# Tuning a nanobody against uracil-DNA glycosylase

Target, uracil-DNA glycosylase from Aeromonas: MSTDINFLCKESLFAFIQRKYDNLKNDMGWDLLFCRYENMLSPLYPVAFFGINPGGGPCDTNAISVESECAYYSEPWKGCEEGEAPLQQQMRALYTMIGDELGVSYKQLMDGSLMTNYIPARSRNWHTLKGKDEWLAHASDIWNERIKQVHCKLYIAISKIVFDELDSHLTKHGFQMVEKINEQIGWGRVRYQIQRYERGDQVSLLVRLPHLSTYKIFSRPACQPAMDIIKREISKALI

Starting binder, a nanobody: EVQLVESGGGVVQPGGSLRLSCVASRITSILYLMAWYRQTPGNQRDWLATIRINGTTKYADSVKGRFTVSRDNAKNTVYLQMNSLRPEDTALYYCRDDFRSYWGQGTLVTVSS

Backbone model:
């Protein structure tokens, strides 16, 4: 049975998430979007970024979205200045590279893009999340409905789990994979993946990157050849 | 949904100049990439120039040095300045939002003596 989530109704989405959170007895809070809710409603995104789930310590506020500015540049994380945590710095580099293709700053691009986690429930790390399988299924209902209705030019997944979920959603909704790349990124055995999809005149690119807080790929010379390929493929999908 | 209206087409002698305008309305998000194309009967539309929201530009080799694209973001308007016009520039000229893949209706330019 398909979900009855109304994506035009923030309260309906909140209730859908909150019911699962309560049922599974999660206890660290939840957050869905790191961007404004209005970004989720757009019929066309330049970029959609998906982490797996929120980390860190407990938070008793449950929220669909931020109120104004993207959290990746506006919030102080892990005792750092606003936007200066290791992950935030890497996301700035990534969004600067992408924004250059569109002629916008990284802040402008983030504020016009979908910035989220696939699963909204917080845990200290992925392995400690209560109800992982139930959450994956519940989140799949959310994103299946959204991906069905939107054209997103670029999907970025940090996790293979999320990458595989997004691949499944794209394929289910009529996107045909026409090219793929799966190569080492220049950091030992660490890899990246790129898949290009077409549906009529629509192109979507799905990119899997390693965990950016761990692998500072934008500052490592050995990663530059892979980063050039990634930039080239992104440019082709955006323009 | 965005709406694009071109204007400024007309008849001009070889060597002359024209300035086309494209006014965008019903704008719900950033106009990242705006472009000009042209089409002659029986042919596909040919790309001429692209301009990004920050004003940076790219041109097709066939018009480089003769055509200049510009934009006024306060007026949501994109311009194509066409100089040193030749008979082969005769075409229907289209504005396009390349990011959204939306076309204007076109404006006719005729270069004839």
């Amino acid at each position: 049975m398909s979900t009855d989530i109304n994506f035009l109704c923030k309260e309906s989405l909140f209730a859908f998430i909150q019911r699962k959170y309560d049922n599974l007895k999660n206890d660290m809070g939840w957050d869905l979007l790191f961007c404004r809710y209005e970004n989720m409603l757009s019929p066309l995104y330049p970029v959609a970024f998906f982490g797996i789930n929120p980390g860190g310590g407990p938070c008793d506020t449950n929220a669909i979205s931020v109120e104004s500015e993207c959290a990746y540049y506006s919030e102080p994380w892990k005792g750092c200045e606003e936007g200066e945590a290791p992950l935030q710095q890497q996301m700035r580099a990534l969004y600067t590279m992408i924004g250059d293709e569109l002629g916008v700053s990284y802040k402008q691009l983030m504020d016009g893009s979908l910035m989220t986690n696939y699963i909204p429930a917080r845990s200290r790390n992925w392995h400690t999340l209560k109800g992982k399988d139930e959450w994956l299924a519940h989140a799949s209902d959310i994103w299946n409905e959204r991906i069905k209705q939107v054209h997103c030019k670029l999907y970025i997944a940090i996790s293979k789990i999320v990458f595989d979920e997004l691949d499944s959603h794209l394929t289910k909704h009529g996107f045909q994979m026409v090219e793929k790349i799966n190569e080492q990124i220049g950091w030992g055995r660490v890899r990246y993946q790129i898949q290009r999809y077409e549906r009529g005149d629509q192109v979507s690119l799905l990119v899997r990157l390693p965990h950016l807080s761990t692998y500072k790929i934008f500052s490592r010379p050995a990663c530059q050849p892979a980063m050039d390929i990634i930039k080239r493929e992104i440019s082709k999908a955006l323009i | 949904e965005v709406q694009l209206v071109e204007s400024g087409g007309g008849v001009v002698q070889p060597g002359g100049s024209l300035r086309l305008s494209c006014v965008a309305s019903r704008i719900t998000s950033i106009l990242y990439l705006m472009a000009w194309y042209r089409q002659t009967p029986g042919n596909q539309r040919d790309w001429l120039a692209t301009i990004r929201i920050n004003g940076t530009t790219k041109y097709a080799d066939s018009v480089k040095g003769r055509f200049t694209v510009s934009r006024d973001n306060a007026k949501n308007t994109v311009y194509l300045q066409m100089n040193s016009l030749r008979p082969e520039d005769t075409a229907l000229y289209y504005c396009r939002d390349d990011f959204r893949s939306y076309w204007g209706q076109g404006t006719l330019v005729t270069v004839s003596s």

The site centres on the target's L102, at a helix end followed by G103 and V104. Around it lie the nonpolar L44 and P46, the loop residues H151 and K153, and the chain's last residues, L238 and I239. The nanobody approaches with all three CDR loops, and its numbering is sequential.

Every structure and outcome here comes from computed models, with nothing measured. Each mutant is built on the running best, initially the starting binder, and compared with it.

## 1. Y32W, N54Q and R100M

The binder's Y32, in CDR1, rests against the target's P46, L102 and V104. Its N54, in CDR2, touches target G103, and its R100, in CDR3, touches target L44.

Consider these mutations together, which are predicted to worsen binding. The model cannot place the mutant reliably, so the responsible change is unclear.

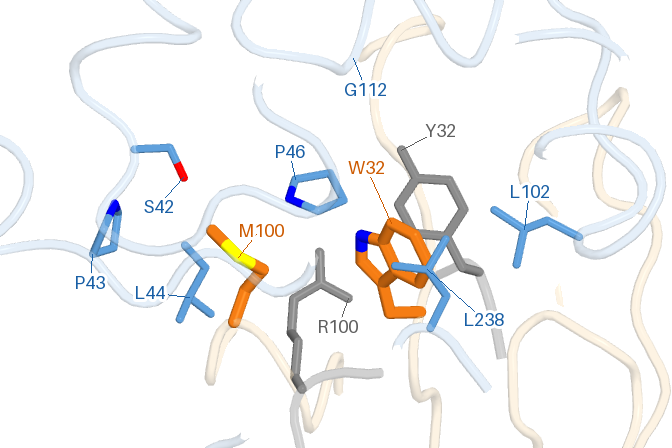
Y32W and R100M near target L44, P46 and L102, with old side chains gray, new ones orange and target residues blue. Throughout, dashed lines are the polar contacts of just the one model drawn; the text goes by what most predictions agree on, which may be fewer bonds.

## 2. Y32F

This mutation removes only the hydroxyl from the binder's ring beside target P46, L102 and V104.

The predicted outcome is a less stable complex, with no dependable pose. The hydroxyl seems to matter, although tyrosine's modelled contacts include no hydrogen bond that would explain why.

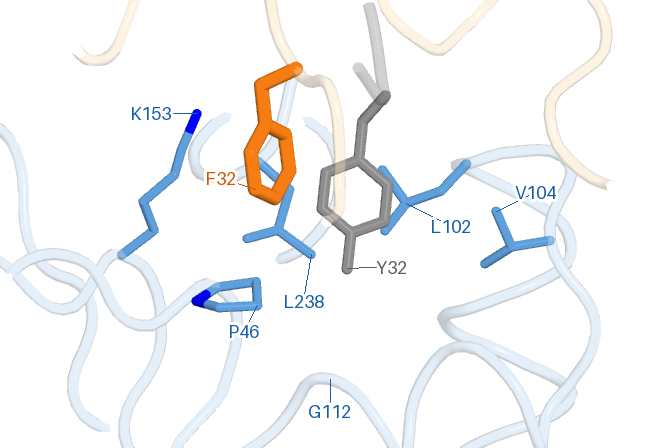
Y32F beside target P46, L102 and V104.

## 3. Y32K, N54I and F99W

The binder's Y32 and N54 change again, along with F99 in CDR3. F99 nestles among target L44, P46, L102 and K153, and its backbone hydrogen-bonds to K153.

The trio makes predicted binding weaker and leaves the pose uncertain. Lysine brings charge to a greasy patch and tryptophan adds bulk, but neither can be singled out.

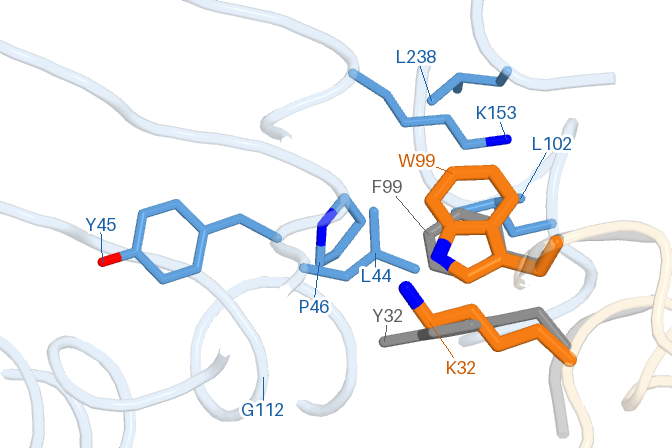
F99W and Y32K, overlaid on the earlier pose, near target L44, P46, L102 and K153.

## 4. L33P, N54D and F99Y

The binder's L33, in CDR1, leans on target L102 and I239. It changes together with N54, beside target G103, and F99, in the nonpolar patch.

With these on the binder, predicted binding is down against the running best. No convincing pose emerges. Proline could distort CDR1, or the added charge or hydroxyl could fit poorly.

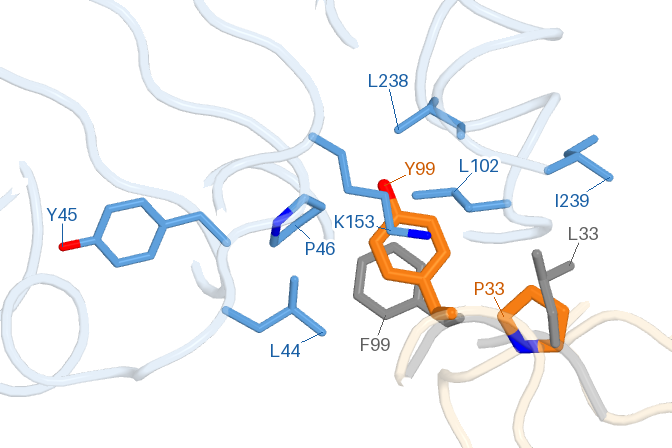
F99Y and L33P, overlaid on the earlier pose, near target P46, L102 and I239.

## 5. N54Q

The binder's N54, lying against target G103, keeps its amide but grows by one carbon.

In this mutant, modelled recognition of the target is poorer, and the placement is unreliable. Glycine lets a partner come very close to the backbone, so a longer side chain may be awkward here.

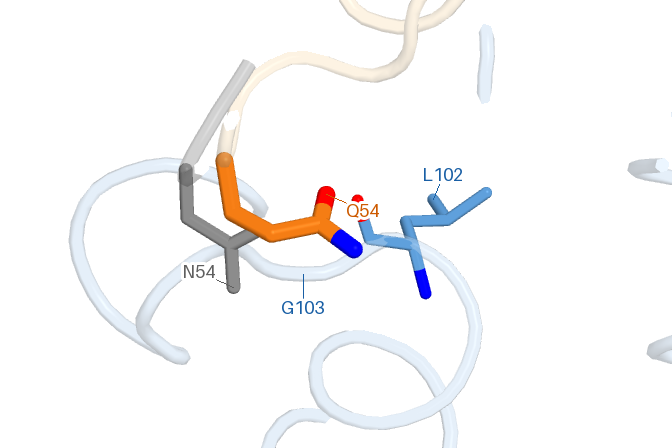
N54Q beside target L102 and G103.

## 6. R52K

The binder's R52, in CDR2, hydrogen-bonds to the backbone of target E101 and touches L102 and G103.

Consider lysine here, which is predicted to improve binding. K52 bonds to the backbone of target D100 instead and lies along E101 and G103. Helix ends expose carbonyls that welcome a positive group, and lysine's compact tip may suit this one better. R52K is carried forward.

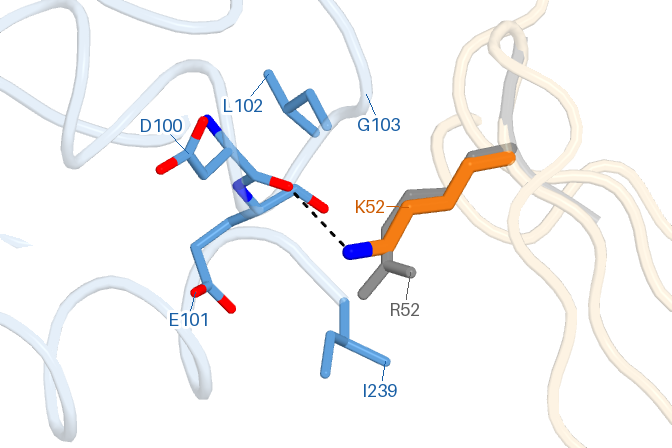
R52K near target D100, E101, L102 and G103.

## 7. S101D

The binder's S101, in CDR3, has no lasting contact with the target.

The computed outcome of S101D is a destabilized complex. The aspartate finds no steady partner either, while binder L33 loses target L102 and binder K52 loses target G103. The new charge may disturb the loops indirectly.

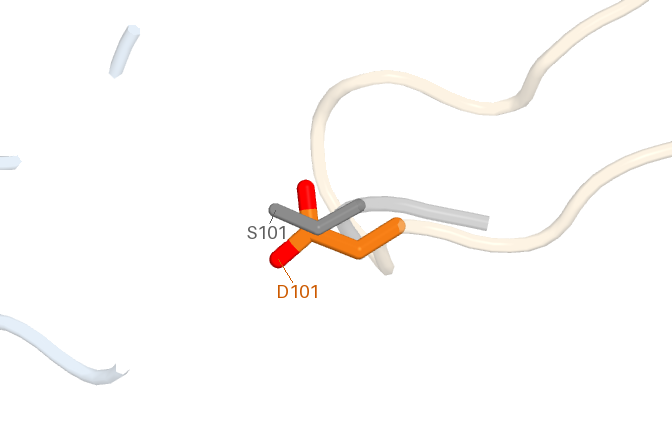
S101D, with no target residue near enough to draw.

## 8. I53N, D98N and S101D

The binder's I53, in CDR2, touches target G103, and its D98, in CDR3, only grazes target K153 and I239. Both become asparagine, while the uninvolved S101 becomes aspartate.

The combination makes predicted binding stronger. Binder N53 touches target V104, and binder N53 and N54 form backbone-to-backbone hydrogen bonds with target L102 and G103, respectively. Binder K52 gains contact with target L102. In CDR3, N98 bonds to the backbone of target L238, and D101 forms a salt bridge with target K153.

S101D fared worse alone, so context matters. Perhaps removing the charge at binder position 98 makes a nearby aspartate tolerable, though no single mutation can claim the gain. All three are carried forward.

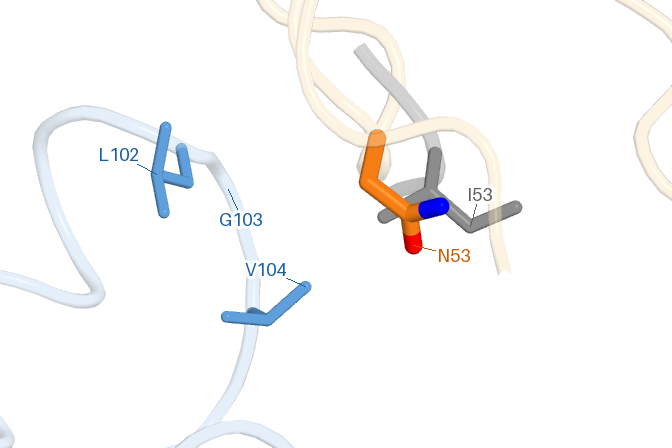
I53N beside target L102, G103 and V104.

## 9. D101N

This mutation neutralizes the binder's D101, the salt-bridge partner of target K153.

With D101N on the binder, predicted binding is about flat against the running best. N101 loses the bridge and merely brushes target D201. The bridge apparently adds little, as is common for charge pairs exposed to water. The running best keeps D101.

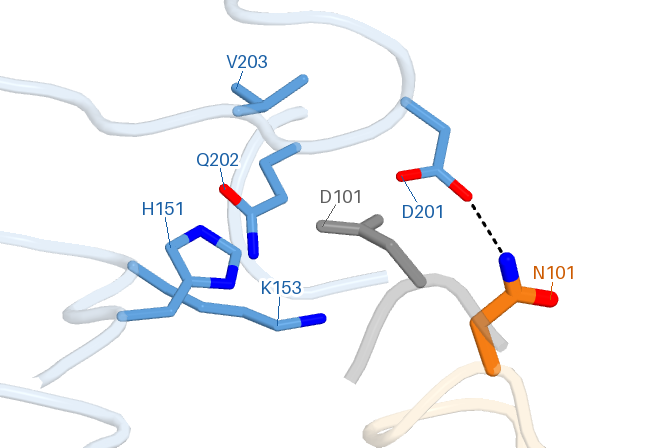
D101N near target H151, K153 and D201.

## 10. Y32F, K52H and F99G

The binder's Y32 touches target P46, L102 and V104, and its K52 bonds to the backbone of target D100. Its F99 sits among target L44, P46, L102 and K153, with a backbone bond now going to H151.

In this mutant, modelled recognition is far poorer, with no trustworthy pose. Y32F has already hurt on its own, histidine may not reach lysine's partner, and glycine probably leaves a cavity. Their shares cannot be separated.

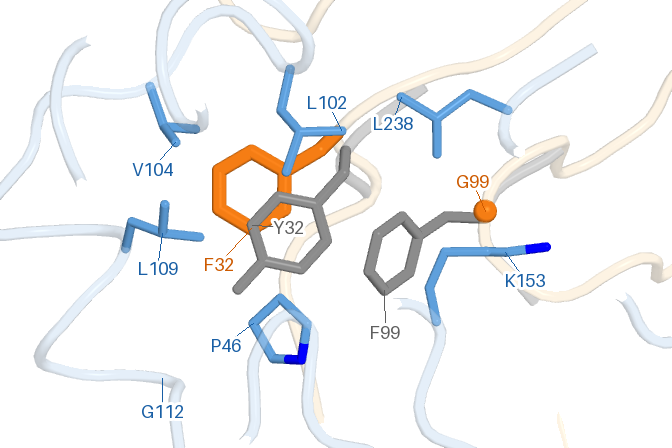
F99G and Y32F, overlaid on the earlier pose, near target P46, L102, V104 and K153.

## 11. F99L

The binder's ring among target L44, P46, L102 and K153 becomes a smaller, branched hydrocarbon.

Consider this swap, which is predicted to improve binding greatly. L99 keeps target P46, L102 and the backbone bond to H151, gives up L44 and K153, and gains L238. Binder Y32 now reaches target L44. Leucine likely fills the hollow while letting its neighbours settle closer. F99L joins the running best.

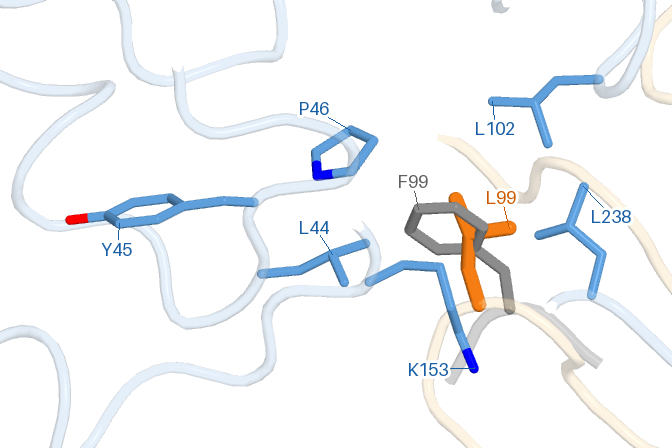
F99L among target L44, P46, L102 and L238.

## 12. L33F

The binder's L33, which by now rests on target L238, becomes aromatic.

The predicted outcome is a strongly destabilized complex that the model cannot position with confidence. Both side chains are hydrophobic, so the ring is probably too large or the wrong shape.

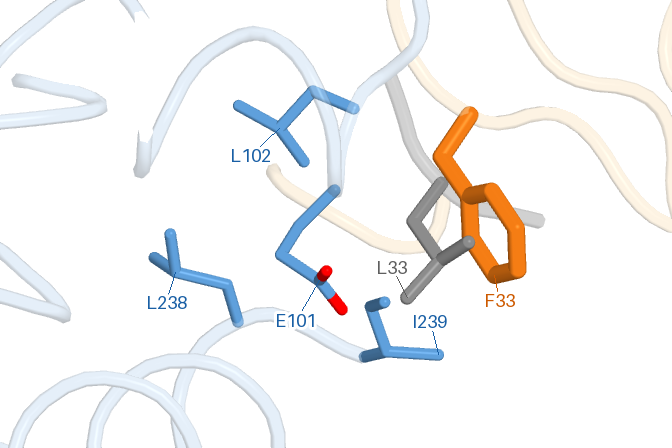
L33F near target L102, L238 and I239.

## 13. I30N, Y32I and R100L

The binder's I30, in CDR1, just skims target V104, while its Y32 spans target L44, P46, L102 and V104. Its R100 touches target L44 and bonds through its backbone to target H151.

These mutations make predicted binding much weaker, and the pose is unresolved. Losing the broad tyrosine ring is a plausible cause, but the other two may contribute.

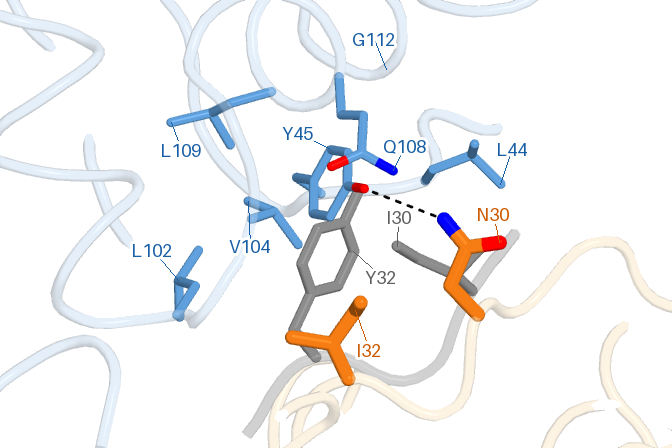
Y32I and I30N near target L44, L102 and V104.

## 14. N54V

The binder's N54 lies against target G103, and their backbones share a hydrogen bond.

With valine on the binder here, predicted binding is far down against the running best, and no credible pose appears. Asparagine tolerates turn shapes that valine, and to a lesser degree glutamine, disfavor. That could explain both single mutants at this position.

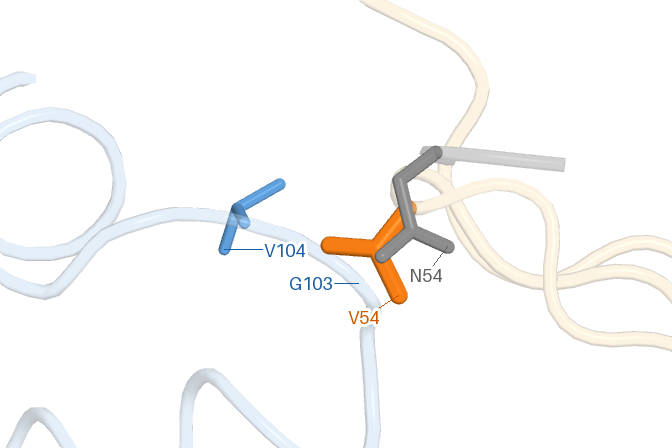
N54V, overlaid on the earlier pose, beside target G103 and V104.

## What this target wants

The overall best is mutant 11, carrying R52K, I53N, D98N, F99L and S101D. Its interface is modelled with confidence, and its predicted binding is far better than the starting binder's.

Final sequence: EVQLVESGGGVVQPGGSLRLSCVASRITSILYLMAWYRQTPGNQRDWLATIKNNGTTKYADSVKGRFTVSRDNAKNTVYLQMNSLRPEDTALYYCRDNLRDYWGQGTLVTVSS

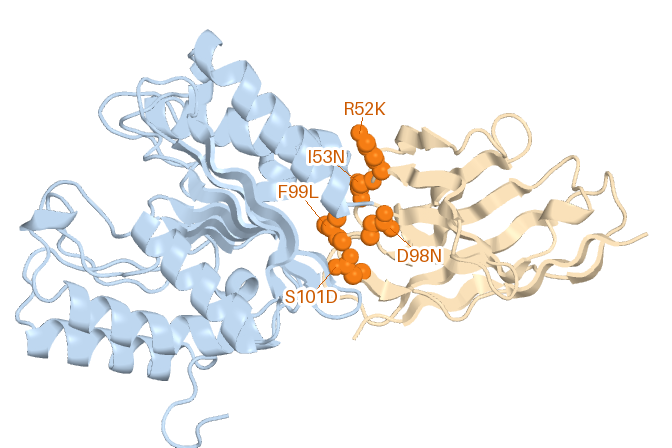
The whole final complex, with the target pale blue, the binder pale orange and changed side chains as orange spheres.

The predictions favor a closely fitted nonpolar core. On the binder, that means tyrosine at 32 across target L44, P46, L102 and V104, leucine at 33 against target L238, and leucine at 99 among target P46, L102 and L238.

Around this core, they favor hydrogen bonds to the target's backbone. Binder K52, N53 and N54 follow the target from D100 to G103, and binder N98 reaches target L238, although N53 and N98 are supported only as part of a combination. Binder R100 adds contact with target L44 and H151 but was never changed alone. Binder position 101 accepts aspartate or asparagine in the setting where both were compared.

The models argue against phenylalanine at binder positions 32, 33 and 99, against glutamine or valine at 54, and against adding an acid at 101 with no partner in reach.